The target was molybdopterin oxidoreductase from Spirochaetota.

Target sequence: MSPVKQFTCIVCPRGCLLTVEITEPAADAVSGAPNYLDAVRVVGAACGRGVVYGRQEATAPLRSLTTTLRTSGADRPRLPVRSSADLPLERLLDACIALDTVVAQAPLRCGDVVMADLLGLGIDMLASDDLAVCPANGASHG

Starting minibinder sequence: RPPNVMLIENYYVFRFSDGKFKFAKKPPDVSIDDAVILYDEGKVKELTEEEIKKDYKDLKKIYELLFR

Folding the sequences together gives this model.
């Protein structure tokens, strides 16, 4: 069974659900030469742009990044964050290493931008949860 | 020192301060906040290098970038 991936197309106003199958190129029965254009099949596109989008997504993958950041002034030591858009798979480790130096300052609300323009990609890191200020007059402040 | 964790699709990648990495399949009911705790308790099944190279193309690519 060949791997099958599904994507929602963003280039068509209809938002087609694309099914993309990645196979080994088949030899042409007449010529014997491999047909690389048939190695990636896109089903569900309403237009040719959806076919191109599906092929590019299947071959040059983008991934969301979810990780945690250190916090300051907060009720917990780490805050979960997620990328505002997908970034190239090959950049995910660089992104995460760059995020090691970022400190999330309380207070924050879910959805707030915690780090802008990650790696210069135009992608932000967003808080995935609220981050509350550590109580100033709590019993631990003796 | 506790490792940091990132989630890539359905996989955890744990990064340790000595530069080592460990990979695990994400259990469906675990938040990223709890992943390190569960790792320290031995409740997260690590993926072997052979499993990553054989069965997990996305993780294999990330693994290979570590050793360029």
């Amino acid at each position: 069974m060949s791997p099958v991936k599904q994507f929602t197309c963003i280039v068509c106003p209809r938002g087609c659900l694309l099914t993309v199958e990645i196979t080994e190129p088949a030899a042409d029965a007449v010529s014997g030469a491999p047909n690389y254009l048939d190695a990636v099949r896109v089903v569900g596109a309403a237009c040719g742009r959806g076919v191109v989008y599906g092929r590019q997504e299947a071959t040059a993958p983008l991934r969301s990044l979810t990780t945690t950041l250190r916090t300051s002034g907060a009720d917990r030591p780490r805050l979960p964050v997620r990328s505002s858009a997908d970034l190239p798979l090959e950049r995910l480790l660089d992104a995460c290493i760059a995020l090691d130096t970022v400190v999330a300052q309380a207070p924050l609300r879910c959805g707030d931008v915690v780090m802008a323009d990650l790696l210069g990609l135009g992608i932000d890191m967003l808080a995935s949860d609220d981050l509350a200020v550590c109580p100033a007059n709590g019993a631990s402040h003796g | 020192r506790p490792p940091n964790v990132m989630l890539i699709e359905n996989y955890y990648v744990f990064r340790f301060s000595d530069g080592k990495f460990k990979f695990a399949k994400k259990p469906p009911d675990v938040s990223i906040d709890d992943a390190v705790i569960l790792y320290d308790e031995g409740k997260v099944k690590e993926l072997t290098e052979e499993e990553i190279k054989k069965d997990y193309k996305d993780l294999k690519k990330i693994y290979e970038l570590l050793f360029r």

All structures and binding outcomes described here were computed, and none was measured.

The first design combined N4Y and D33T, and was predicted to bind less well than the parent sequence. Binder N4, on the first strand, had hydrogen-bonded to target T68 and R78, while D33, on the first helix, had formed a salt bridge with target R76. The variant could not be placed reliably, leaving the cost of each change unknown.

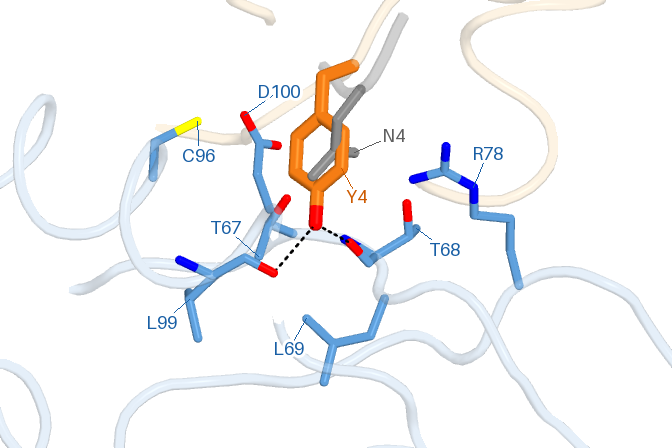
N4Y near target T68 and R78, with the old side chain in gray, the new one in orange and target residues in blue. Each close-up shows one of several predicted models, with close polar atoms joined by dashes; the text counts only contacts that most of the models share.

For V5D with D58S, the predicted verdict was strongly unfavorable, and no dependable complex emerged. The backbone of binder V5 had hydrogen-bonded to target T67, and D58, on the third helix, had paired with target R63. Aspartate is a poor strand former and serine has no charge, so either change could have contributed.

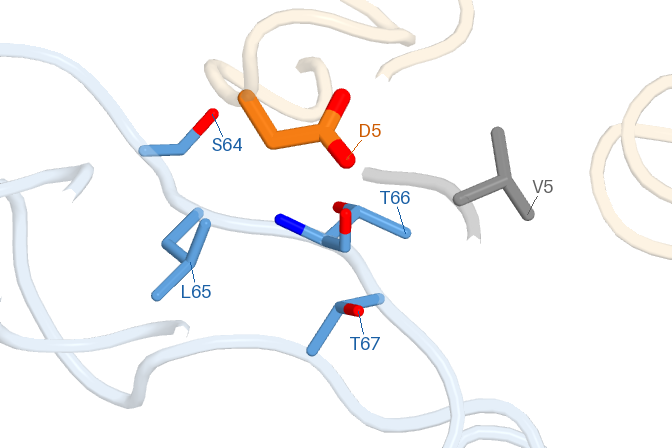
V5D, laid onto the earlier pose, beside target T66 and T67.

The R15M and L65E changes seemed to do nothing to predicted binding. On the binder's second strand, methionine traded a salt bridge with target D100 for contact with C96. Glutamate at binder position 65 no longer rested against target E90, and binder E9 lost touch with target R63. The parent sequence was retained.

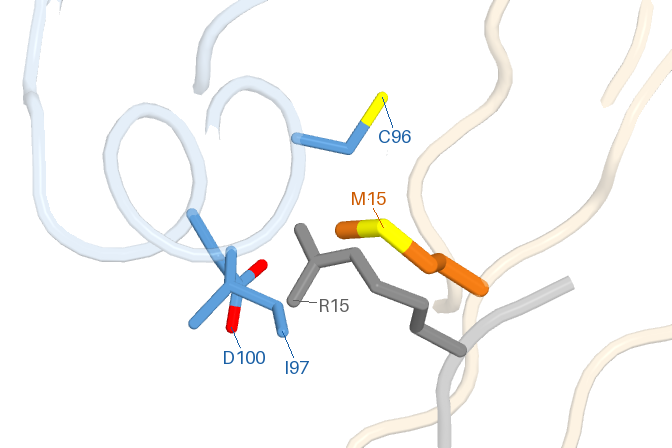
R15M near target C96, I97 and D100.

Next came L65F, which left predicted binding about the same. The larger ring reached target L89 as well as E90, but binder I62 lost its contact with L89, suggesting that the packing had merely been redistributed.

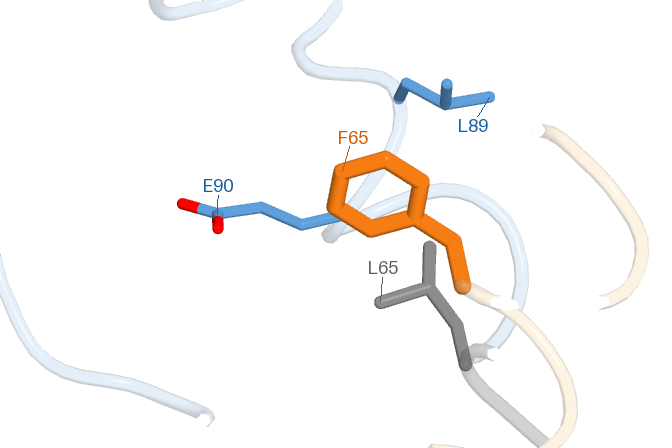
L65F beside target L89 and E90, with the old binder laid onto the new pose.

For D33L with D58L, the computed verdict was neutral. Both binder aspartates gave up their salt bridges, with L33 lying against target R78 and P80, and L58 against target R63 and L89. Arginine has a hydrocarbon stem, and packing along it may have compensated for the lost charge pairs.

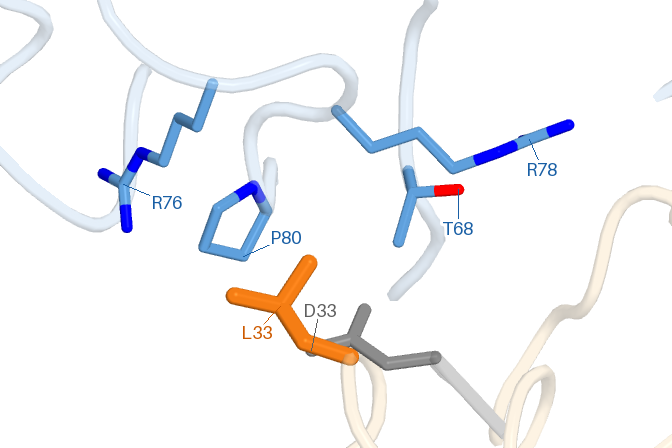
D33L among target R76, R78 and P80.

The E9K change made no appreciable difference to predicted binding. It replaced a binder loop's salt bridge to target R63 with neighboring positive charges, although the side chains still touched. Tolerance of this reversal implied that the original pair contributed little.

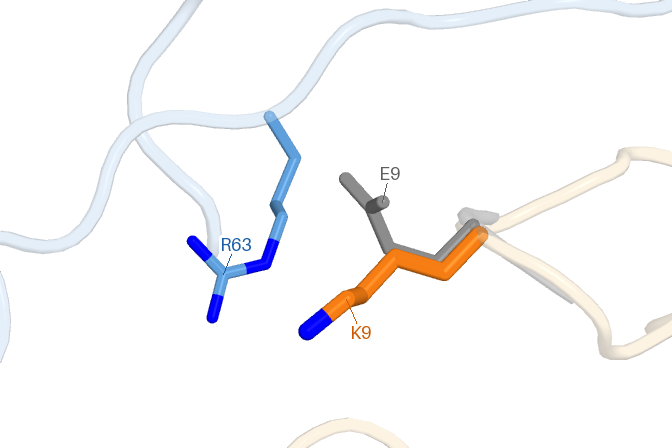
E9K beside target R63, with the old binder laid onto the new pose.

Another design joined I8K to L65Y and was predicted to bind far less well, with no trustworthy placement on the target. Binder I8, on the first strand, had nestled against target L92. Since phenylalanine had been tolerated at binder position 65, a charge beside L92 was the likelier problem, although neither change was tested alone.

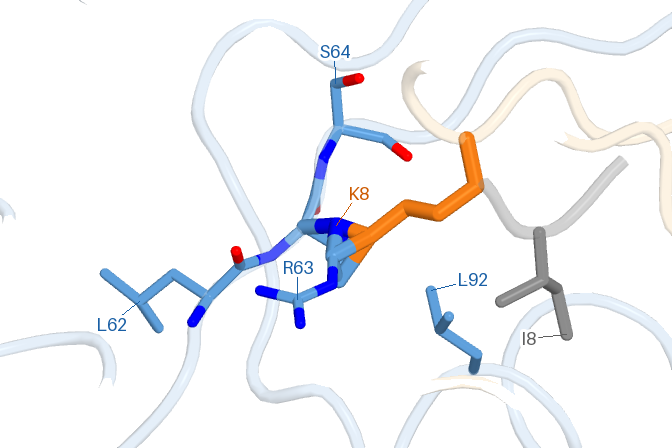
I8K near target R63 and L92.

For R15N, D58E and L66M together, the predicted verdict was neutral. Binder N15 lay against target C96, while binder R1 took over the salt bridge to target D100. Binder E58 made no lasting contact, E9 left target R63, and M66 preserved the leucine's contact with target L93. Gains and losses may have cancelled.

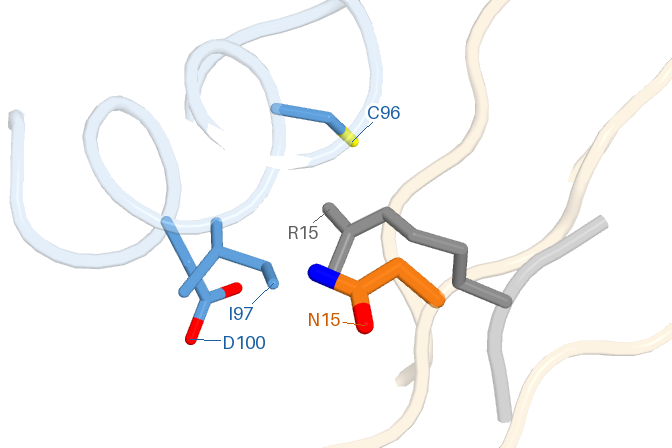
R15N near target C96, I97 and D100.

The M6Q and K61W changes seemed to hurt predicted binding badly, leaving the complex's arrangement uncertain. Binder M6 had fitted against target L65, L93 and C96, a nonpolar patch poorly suited to an amide. Tryptophan also added bulk where binder K61 had met target L89, so the loss could not be assigned to either alone.

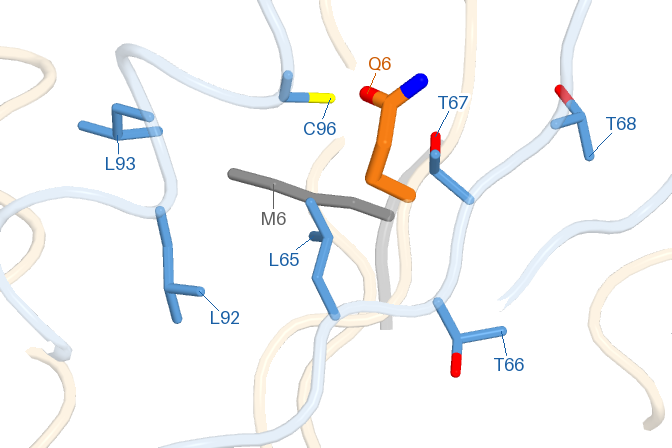
M6Q, laid onto the earlier pose, among target L65, L93 and C96.

The following design carried D33N and was predicted to bind much like the parent sequence. Asparagine kept the contact with target P80 but lost both the salt bridge to R76 and the like-charge encounter with D129. As with leucine, a negative charge appeared dispensable here.

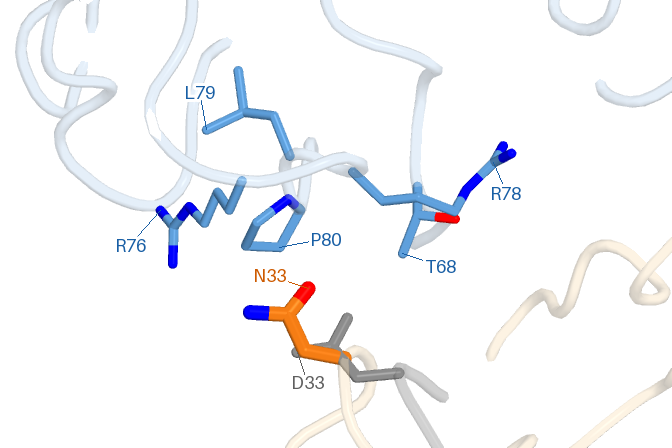
D33N near target R76 and P80.

For R15N alone, the predicted verdict was favorable, and this design became the parent sequence. The binder lost its salt bridge to target D100, and the shorter asparagine only grazed target I97. These contacts did not explain the gain.

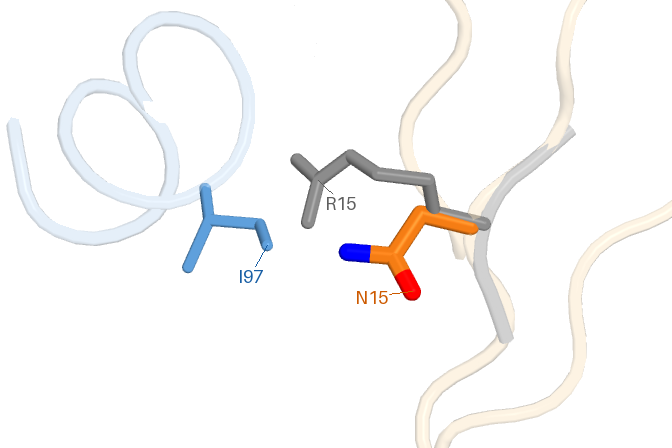
R15N near target I97, with the old binder laid onto the new pose.

The V5Y change seemed to weaken predicted binding sharply, and no convincing complex was found. Valine's bond to target T67 had come from the backbone, which tyrosine could also supply. Together with the V5D design, this suggested that a compact, beta-branched side chain helped position the binder's strand.

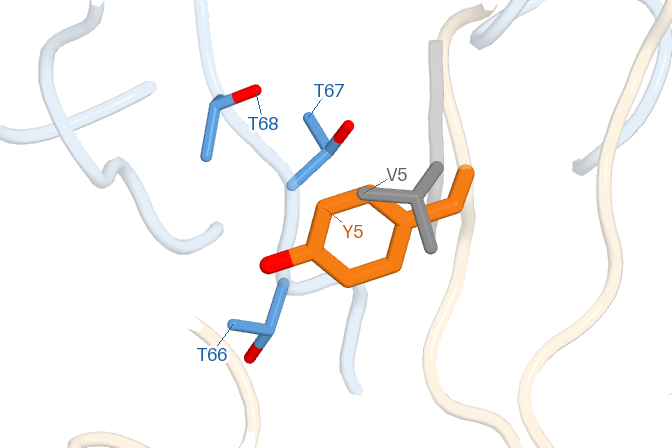
V5Y beside target T66, T67 and T68.

Next, K61I was paired with L65Q, and predicted binding improved. On the binder's third helix, isoleucine maintained contact with target L89 using a wholly nonpolar side chain. Glutamine formed a hydrogen bond to the backbone of target E90, where leucine had only packed, while binder M6 lost contact with target L93. Either change might have supplied the benefit, and both entered the parent sequence.

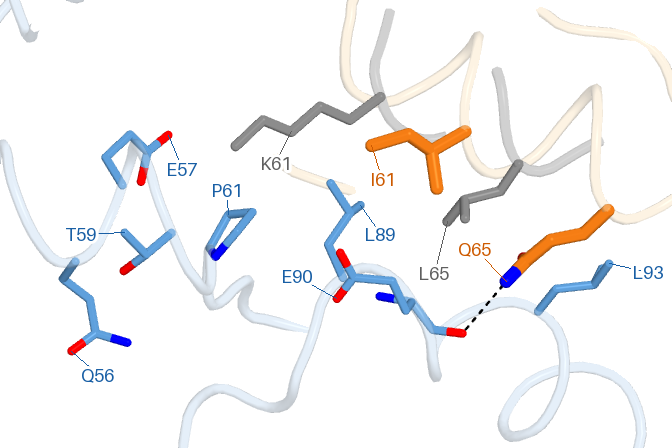
K61I and L65Q near target L89, E90 and L93.

For N15R, F21W and Y56S together, the computed verdict was favorable, and all were carried forward. Binder N15 had only brushed target D100, whereas the restored arginine formed a salt bridge with it and lay along C96 and I97. On the binder's third strand, tryptophan extended phenylalanine's contact with target L93 to C96 and I97. Binder loop position 56 had no persistent contact before or after. Elsewhere, binder I8 left target L92, E9 left target R63, and R1 approached the like-charged target R70. Since removing arginine had helped earlier, the tryptophan's broader coverage was a plausible, though unisolated, source of the gain.

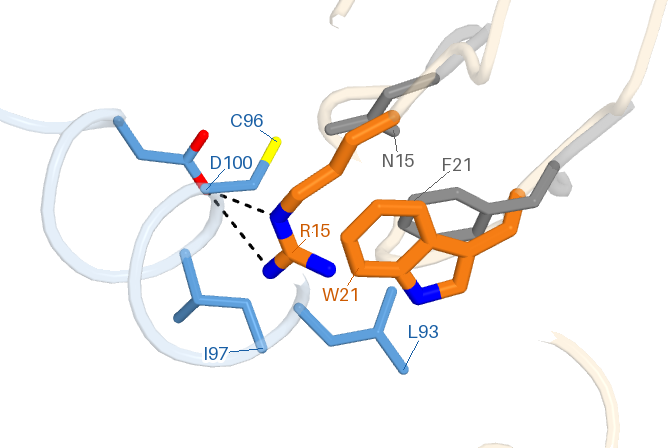
N15R and F21W against target L93, C96, I97 and D100.

The N4D change seemed to hurt predicted binding. Binder N4 had hydrogen-bonded to target T67, T68 and R78. Aspartate instead formed salt bridges with target R70 and R78, close to the negative D100. Binder P3 gained a backbone bond to R78, but R15 and W21 both lost target C96. The small neutral amide, which can both donate and accept hydrogen bonds, apparently suited this site better.

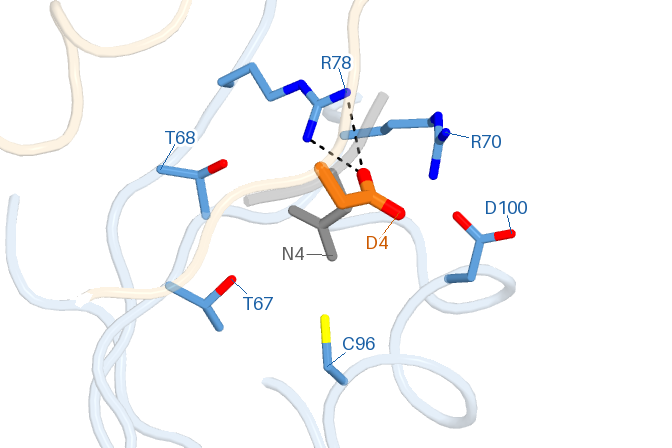
N4D among target T68, R70, R78 and D100.

The next design combined K57F with D58E and was predicted to bind much less well. Binder K57 had scarcely reached target F7, whereas phenylalanine settled against target P61 and L89. Binder E58 kept aspartate's contacts with target R63 and L89, while I8 and E9 regained target L92 and R63. However, binder N4 lost its bond to the backbone of target T68, and D33 left target P80. D58E had been tolerated in another combination, so the new ring may have shifted the binder, though the contacts did not settle this.

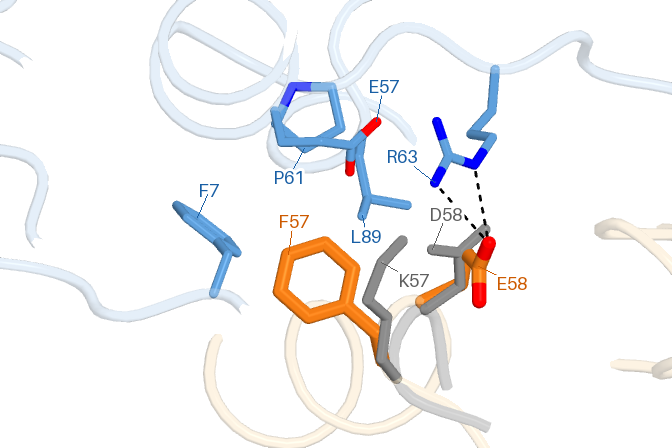
K57F and D58E near target P61, R63 and L89.

For P3I, the predicted verdict was favorable, and the change joined the parent sequence. Proline had made only glancing contact with target R78, whereas isoleucine formed a backbone hydrogen bond to it. Binder I32 also reached target P80, D33 reached target R78, and R1 moved away from target R70. Isoleucine's preference for strands may have steadied this end of the interface.

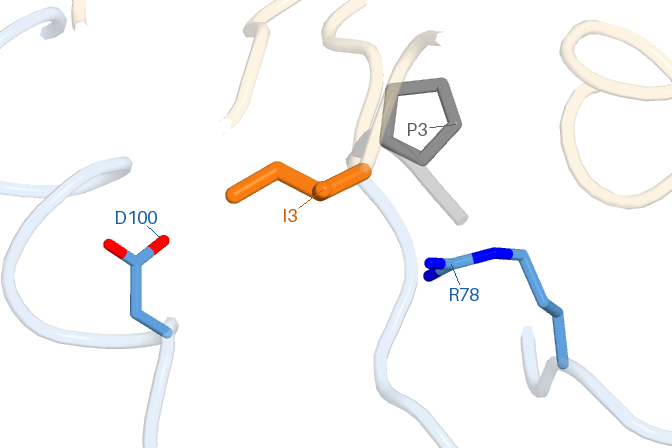
P3I near target R78 and D100.

The T48S change seemed to leave predicted binding unaltered and was not kept. Neither residue at this binder loop position made sustained contact with the target.

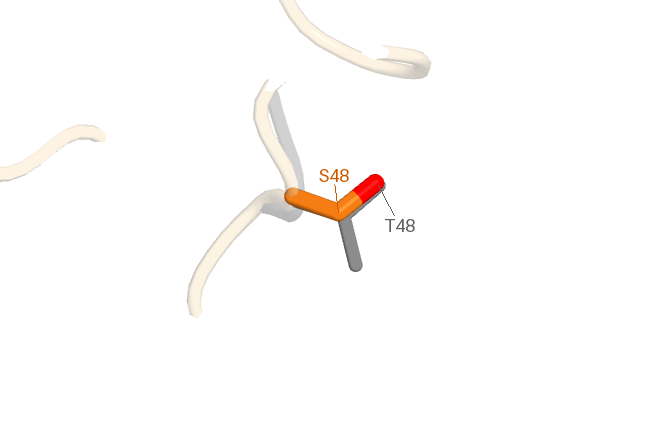
T48S, with no target residue close enough to be drawn.

The best design carried P3I, F21W, Y56S, K61I and L65Q, with position 15 returned to arginine. It was predicted to bind far better than the starting sequence, through a confidently modelled interface.

Final sequence: RPINVMLIENYYVFRFSDGKWKFAKKPPDVSIDDAVILYDEGKVKELTEEEIKKDSKDLKIIYEQLFR

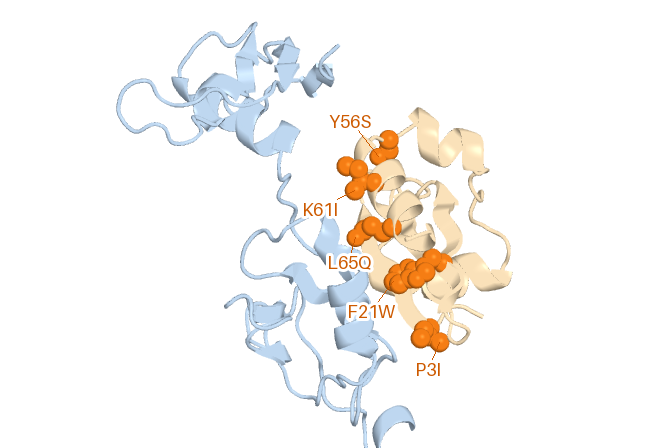
The final complex, with the target in pale blue, the binder in pale orange and side chains differing from the start as orange spheres.

The predictions favored a binder whose first strand paired with target T66 to T68, through the backbones of V5 and L7 and the amide of N4, with I3 bonding to target R78. Binder I32 covered the same threonines and target P80. Nonpolar side chains suited the target's helical face, with binder M6 against L92 and L93, W21 across L93, C96 and I97, I61 and I62 against L89, and L66 against L93. At its edge, binder Q65 supplied a hydrogen bond to the backbone of target E90.

Salt bridges appeared less decisive, since those from binder positions 9, 15, 33 and 58 could each be lost in some design without predicted harm. The clearest changes to avoid were aspartate at binder position 4 and tyrosine at position 5. Tyrosine at 4, aspartate at 5, glutamine at 6, lysine at 8 and aromatic rings at 57 or 61 were also suspect, although each was disfavored only in combination with another change.